Biochemist: The site on this DUF1330 domain-containing protein from Pseudomonas puts positively charged arginines beside hydrophobic side chains and exposed backbone groups. How does a minibinder satisfy all three?

Target sequence: MHLVEIFLPLNTNDGAPQPVELFRRVREQLAEQFGGVTAFTRNPAKGISLLEDNERSEDYIIVYEVMVEAVDRLWWQRYKCDLEEHFHQEEILIRVTAVSLIR

Starting binder: MTRAERYERHAELLEEARRLTDPDDIEDTLIEIAAILPPLGFLEFEPSEDEETGETVFELRRRFRDESGRVVEATIRASETSFEYEERVLN

Predicted complex (target, then binder):
Amino acid sequence: MHLVEIFLPLNTNDGAPQPVELFRRVREQLAEQFGGVTAFTRNPAKGISLLEDNERSEDYIIVYEVMVEAVDRLWWQRYKCDLEEHFHQEEILIRVTAVSLIR
Amino acid sequence: MTRAERYERHAELLEEARRLTDPDDIEDTLIEIAAILPPLGFLEFEPSEDEETGETVFELRRRFRDESGRVVEATIRASETSFEYEERVLN
Repeated sequence: MHLVEIFLPLNTNDGAPQPVELFRRVREQLAEQFGGVTAFTRNPAKGISLLEDNERSEDYIIVYEVMVEAVDRLWWQRYKCDLEEHFHQEEILIRVTAVSLIR
Repeated sequence: MTRAERYERHAELLEEARRLTDPDDIEDTLIEIAAILPPLGFLEFEPSEDEETGETVFELRRRFRDESGRVVEATIRASETSFEYEERVLN
């Protein structure tokens, strides 16, 4: 059993809101592929820049979670690339954690 | 988008959210509300399910600066059948 976490920024790199249909499309795609998705926000680190003198705005993130039996790494790699293209990000983080359910 | 336009859009989104009944439309609108004004270090968005009705309930909590410069903490709770909005100025 695996928990997959997808970290999506609320705003573009220029500070404008991402088109909201991008988030709906993610929910639809994950529901179609895996039968459901749970959304959460996280309080990410303020000041996203790794460069010392960069005056980037703070970014906030929506996290979509899905539980999967198996991780198809080719499918997830393609999906990661698709998300990066549509959200205009150099990298979209997808974290996979092995988990056990208490039954 | 200018500062003034962001506040105007934020107000429009709040009024729109009051009238929504479809859970996907509610979620989309709350995401847009969260994105339109910069959060001041506090943003929580949590969907849940009402145990009695089975409805999806979305809760969005955030802090932001209003047009007059005051720090506000606001909570939206929205579902197919209800909309609640609470706002508190923090000083």

Structural biologist: The structures and binding effects here are all predictions, not measurements. The binder's second helix sets Asp24, Asp25, Glu27 and Asp28 against target Arg24 and Arg27, while its Ile31 and Ala35 cover hydrophobic surface. On its first strand, Leu43 rests against target Thr41 and Tyr60, and Phe45 against Thr41 and Ile62.

Biochemist: What does F45L/P47I do on that strand?

Structural biologist: It is predicted to weaken binding greatly. Phe45's packing and its backbone hydrogen bond with target Thr41 disappear, and the binder shifts, with neither new residue holding a contact. Leucine is hydrophobic too, but may be a poor substitute for a flat ring.

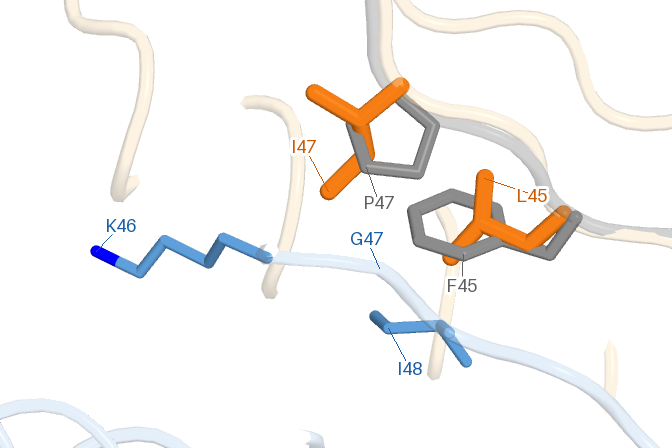
F45L/P47I near target Lys46, Gly47 and Ile48, with the old binder overlaid on the new pose, old side chains gray, new ones orange and target residues blue. In every panel, a dashed line is a polar contact in that particular model; the text counts only contacts that most of the models share.

Biochemist: And R6V/A35L/F45Y?

Structural biologist: This variant is also predicted to weaken binding sharply. In the starting design, our baseline, first-helix Arg6 hydrogen-bonds to the backbone of target Gly15, and Ala35 fits against target Leu10 and Pro17. Leucine might crowd that spot, but no reliable pose emerges to show it.

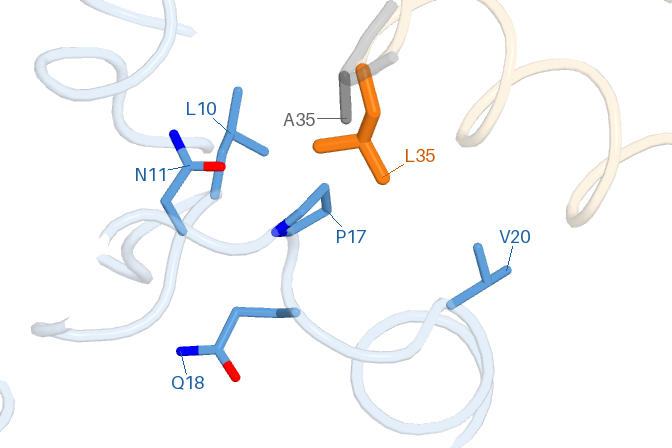
A35L beside target Leu10, Asn11 and Pro17.

Biochemist: What about R6V/E32R, across both helices?

Structural biologist: A large weakening is predicted, with the binder's placement uncertain. Valine cannot make Arg6's side-chain hydrogen bond. Glu32 only grazes target Val20 in the baseline, but reversing its charge could make the helix less attractive to the target's arginines.

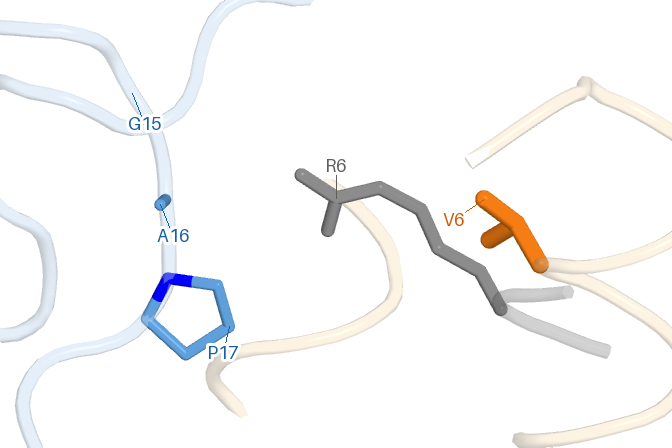
R6V near target Gly15, Ala16 and Pro17.

Biochemist: How does the second helix take D25P/D28E/I31F?

Structural biologist: Binding is predicted to weaken greatly. Originally, Asp25 pairs with target Arg24, Asp28 with both arginines, and Ile31 lies against target Val20 and Phe23. Proline may distort the helix and the larger side chains may fit badly, though there is no dependable pose to check.

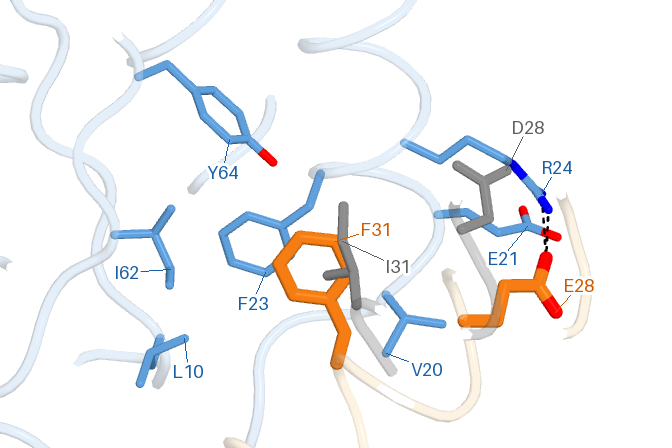
I31F and D28E among target Val20, Phe23, Arg24 and Ile62.

Biochemist: What happens with D22E/A34K/F45R?

Structural biologist: It is predicted to weaken binding severely. Binder positions 22 and 34 have marginal contacts at most, before or after, whereas Arg45 gives up Phe45's hold on target Thr41 and Ile62. The binder moves, finding other contacts but losing its loop's grip on target Tyr60. A charge probably suits the ring's site poorly.

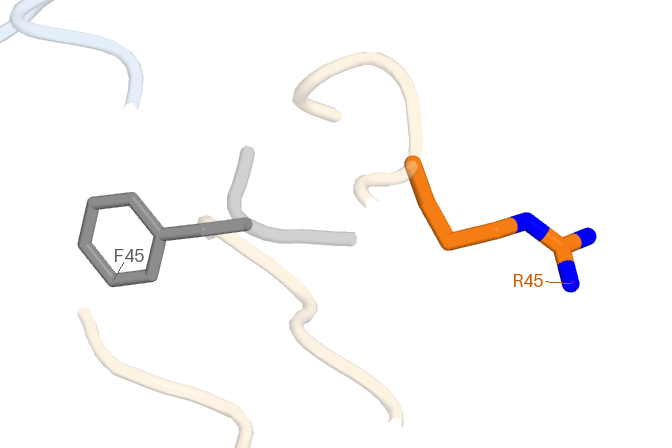
F45R, with the old binder overlaid on the new pose and no target residue close enough to draw.

Biochemist: And D25W/A35T, at opposite ends of the second helix?

Structural biologist: Predicted binding weakens greatly, and no clear pose remains. Tryptophan cannot replace Asp25's salt bridge to target Arg24. Branched threonine is less comfortable in a helix than alanine and may crowd target Leu10 and Pro17.

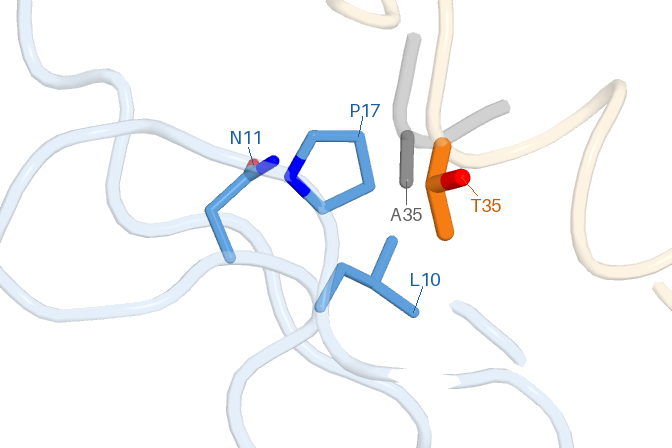
A35T with target Leu10, Asn11 and Pro17.

Biochemist: What does the strand do with F45Y/P47L?

Structural biologist: The pair is predicted to weaken binding. Tyr45 still meets target Ile62 but loses the packing and backbone bond with Thr41. Leu47 reaches target Arg42, where proline only brushed target Ala39, but that apparently does not compensate.

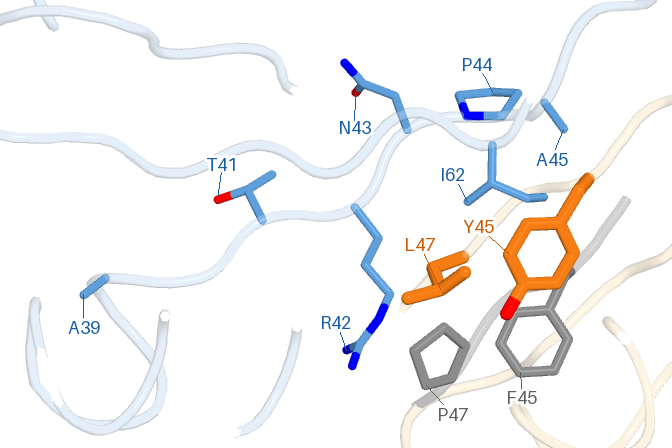
F45Y/P47L near target Ala39, Thr41, Arg42 and Ile62.

Biochemist: How about E27W/G41V, in the helix and the following loop?

Structural biologist: Binding is predicted to weaken. Trp27 spreads over target Arg27, Val37, Thr38, Ala39 and Tyr64, hydrogen-bonding to the tyrosine, and Val41 keeps the backbone bond to target Tyr60. However, Glu27's salt bridge is gone, and the shifted binder loses Asp25's as well, along with the packing of Asp28 and Ile31 on target Val20. Added surface in one place seems to cost fit elsewhere.

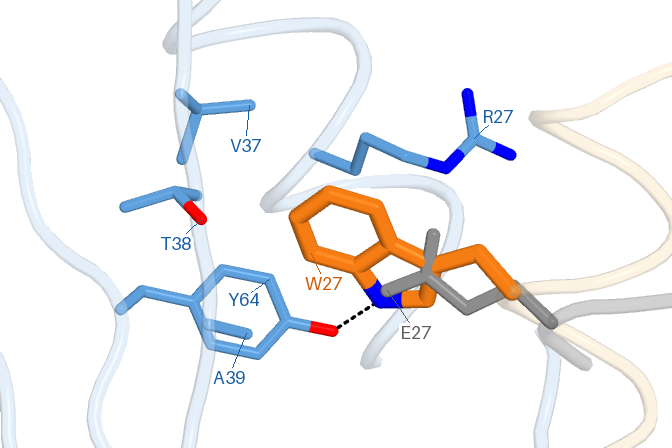
E27W beside target Arg27, Val37, Thr38, Ala39 and Tyr64.

Biochemist: And E32H/P39G?

Structural biologist: It is predicted to weaken binding substantially, leaving the pose unresolved. The baseline's Pro39 leans on target Tyr60. Glycine removes that side chain and may loosen the loop, while histidine takes a negative charge from near target Val20. Either could matter.

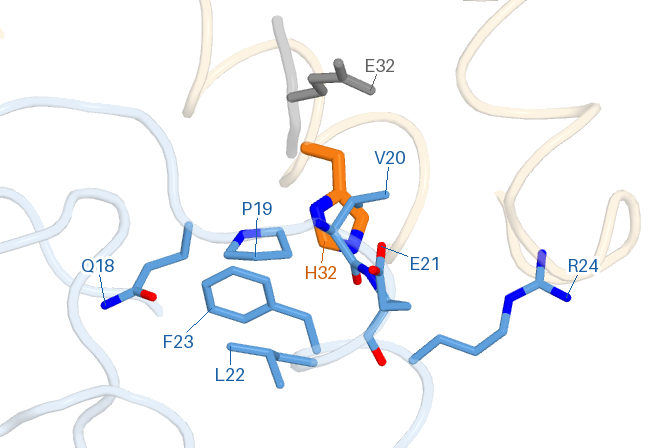
E32H near target Val20 and Arg24, with the variant overlaid on the earlier pose.

Biochemist: What comes of the hydrophobic replacements I36V/L43V/F45I?

Structural biologist: They are predicted to weaken binding greatly. Position 36 still just brushes target Pro17. Val43 loses leucine's packing and its backbone bond to target Asn43, while Ile45 retains only packing against target Thr41. These smaller, branched side chains may lack the necessary reach.

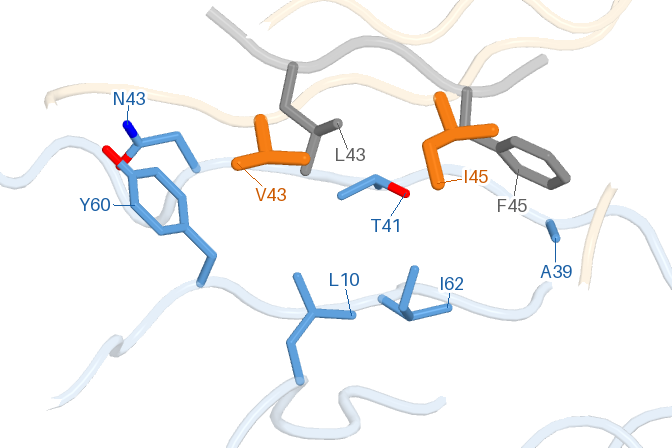
L43V and F45I near target Thr41, Asn43, Tyr60 and Ile62.

Biochemist: And G41A/E44Q/F45S?

Structural biologist: The prediction is weaker binding. The pose shifts, and Ser45 pairs its backbone with target Asn43 instead of Thr41, without the ring's packing. Ala41 loses the backbone bond to target Tyr60, Leu43 stops packing there, and Gln44 gains only a glancing contact. The new backbone pairing appears insufficient to cover those losses.

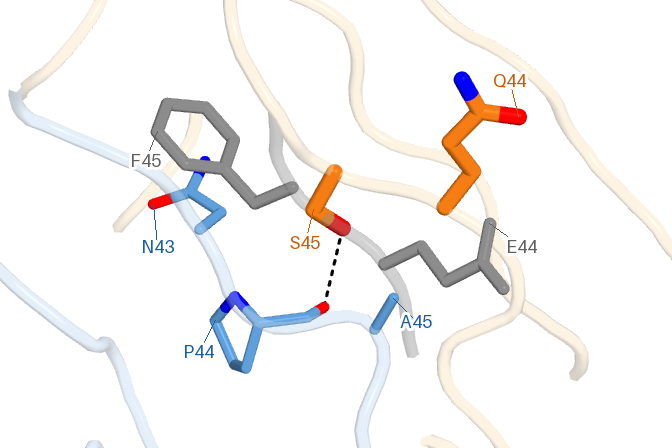
F45S and E44Q near target Asn43, Pro44 and Ala45, with the old binder overlaid on the new pose.

Biochemist: What about A34R/E44R/F45L?

Structural biologist: Binding is predicted to weaken sharply, with no trustworthy pose. Ala34 and Glu44 make little or no contact in the baseline, but arginines there add positive charge toward a site that already carries it. Removing Phe45's ring from target Thr41 and Ile62 is another plausible cause.

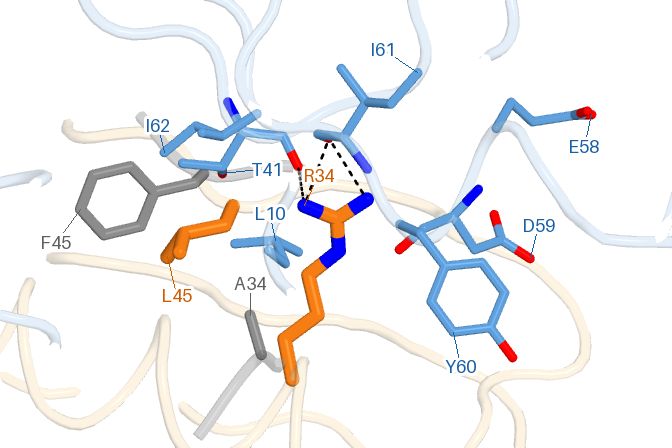
A34R and F45L with target Leu10, Thr41, Tyr60 and Ile62.

Biochemist: How does A35G/L43I/F45I fare?

Structural biologist: It is predicted to weaken binding greatly. Gly35 loses alanine's packing on target Leu10 and Pro17 and its backbone bond to Asn11. Ile43 holds only target Tyr60, and Ile45 has no stable partner. Shape seems to matter along with hydrophobicity.

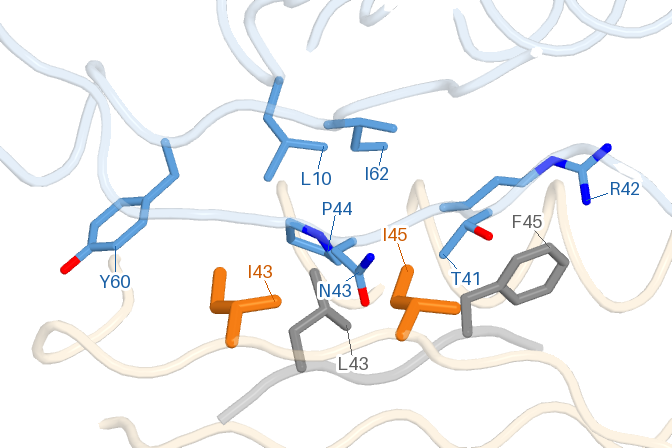
L43I and F45I beside target Thr41, Asn43, Tyr60 and Ile62.

Biochemist: And D24A/A34G, in the second helix?

Structural biologist: Much weaker binding is predicted. Ala24 cannot form aspartate's salt bridge to target Arg27, Gly34 loses a faint contact with target Leu10, and Ile31 comes off target Val20. Both the missing charge and glycine's tendency to destabilize helices could contribute.

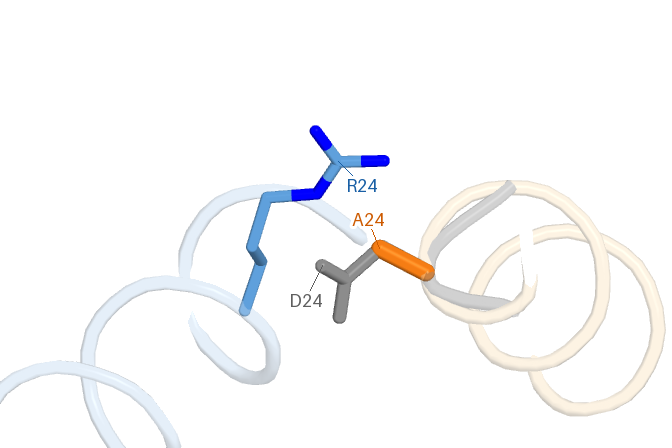
D24A near target Arg24, with the old binder overlaid on the new pose.

Biochemist: What about L40A/L43Y, in the loop and strand?

Structural biologist: This variant is predicted to strengthen binding and becomes the baseline. Tyr43 keeps leucine's packing on target Thr41 and Tyr60, adds Leu10, and pairs backbone to backbone with Asn43. Ala40 makes a backbone hydrogen bond to target Tyr60, which Leu40 only skimmed, and Glu32 settles against target Val20. The broad ring may fill this surface better, although neither replacement appears alone.

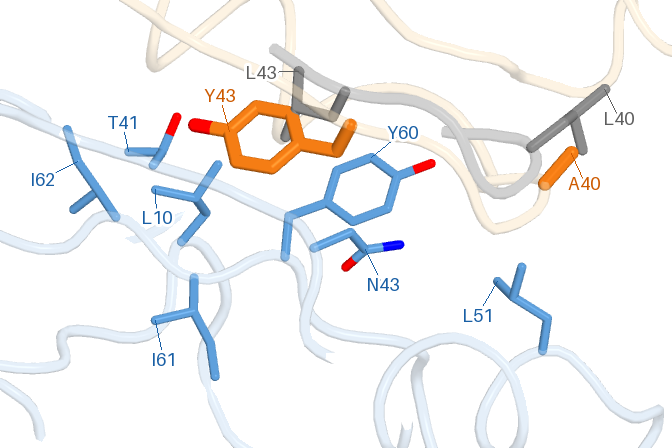
L40A/L43Y among target Leu10, Thr41, Asn43 and Tyr60.

Biochemist: On that baseline, what does P39K/P47Q/R63K do?

Structural biologist: Binding is predicted to strengthen further, so all three replacements carry forward. In a shifted pose, Lys39 keeps proline's contact with target Tyr60, lies against Glu58 and hydrogen-bonds to Asn11. Gln47 gives up packing on target Ala39, and second-strand Lys63 loses a backbone bond to target Tyr60. Lys39's long hydrocarbon stem and polar tip plausibly suit this mixed patch, but its share of the gain is not isolated.

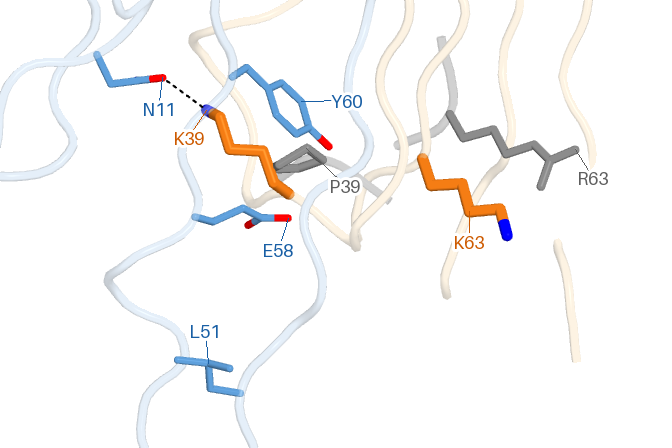
P39K and R63K near target Asn11, Glu58 and Tyr60.

Biochemist: And adding D25N/E32G/E44V?

Structural biologist: That is predicted to weaken binding greatly, and the binder cannot be placed reliably. In the current baseline, Asp25 pairs with target Arg24, while Glu32 and Glu44 rest on target Val20 and Ala45, respectively. Removing three acids probably reduces attraction to the site, and glycine may also loosen the helix.

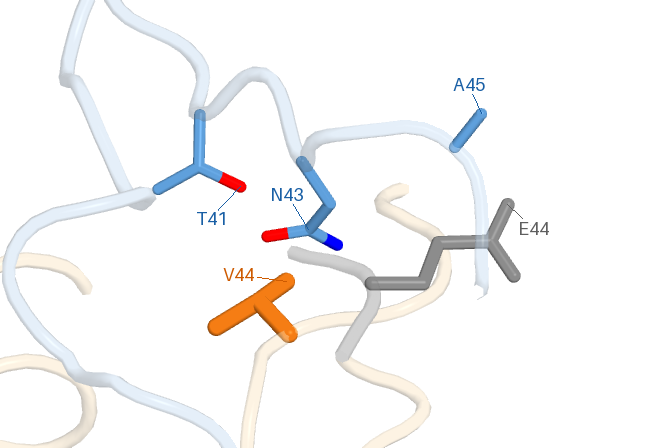
E44V beside target Thr41, Asn43 and Ala45.

Biochemist: What happens with K39D/Y43N/E44F?

Structural biologist: It is predicted to weaken binding. Asp39 loses lysine's contacts and may be repelled by target Glu58. Baseline Tyr43 now covers target Leu10, Ala45, Tyr60 and Ile61 and hydrogen-bonds to Ile61's backbone, whereas the smaller Asn43 makes only light contacts. Phe44 also loses glutamate's packing on target Ala45.

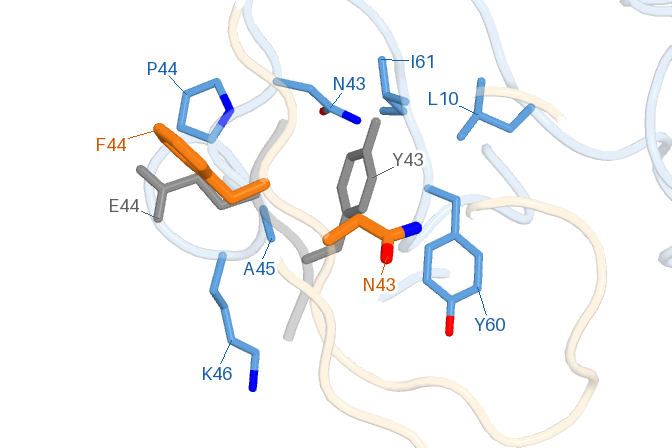
Y43N and E44F near target Leu10, Ala45, Tyr60 and Ile61.

Biochemist: Which design is best overall?

Structural biologist: The one combining L40A/L43Y with P39K/P47Q/R63K. Together they are predicted to strengthen binding greatly over the start, and the interface is modelled with confidence.

Final binder: MTRAERYERHAELLEEARRLTDPDDIEDTLIEIAAILPKAGFYEFEQSEDEETGETVFELRRKFRDESGRVVEATIRASETSFEYEERVLN

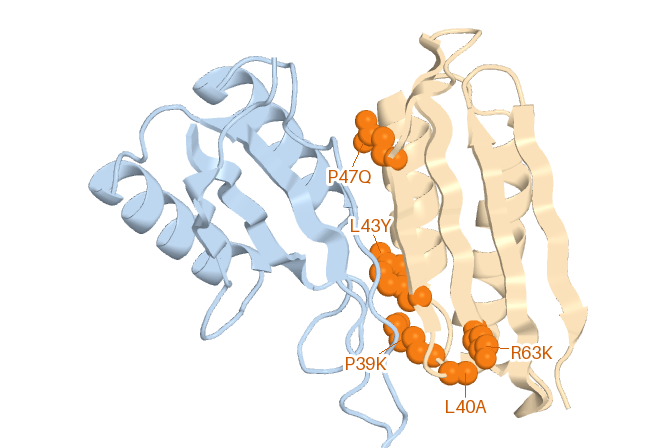
The whole final complex, with the target pale blue, the binder pale orange and side chains that differ from the start as orange spheres.

Biochemist: So what does this target want from a binder?

Structural biologist: The predictions favor a helix with acids at binder positions 24, 25, 27 and 28 facing target Arg24 and Arg27. Beside them, they favor hydrophobic Ile31 against target Phe23 and Ile62, and small Ala35 against target Leu10 and Pro17. Around target Tyr60, they favor a long, polar-tipped Lys39, an aromatic Tyr43 and backbone groups free to hydrogen-bond, with Phe45 covering target Ile62.

They disfavor stripping acids from the helix, putting glycine or proline into it, resizing Ala35 or shrinking position 43. Every variant replacing Phe45 is predicted to bind more weakly, even with tyrosine. Because the replacements always come in groups, each of these single-position preferences remains an inference.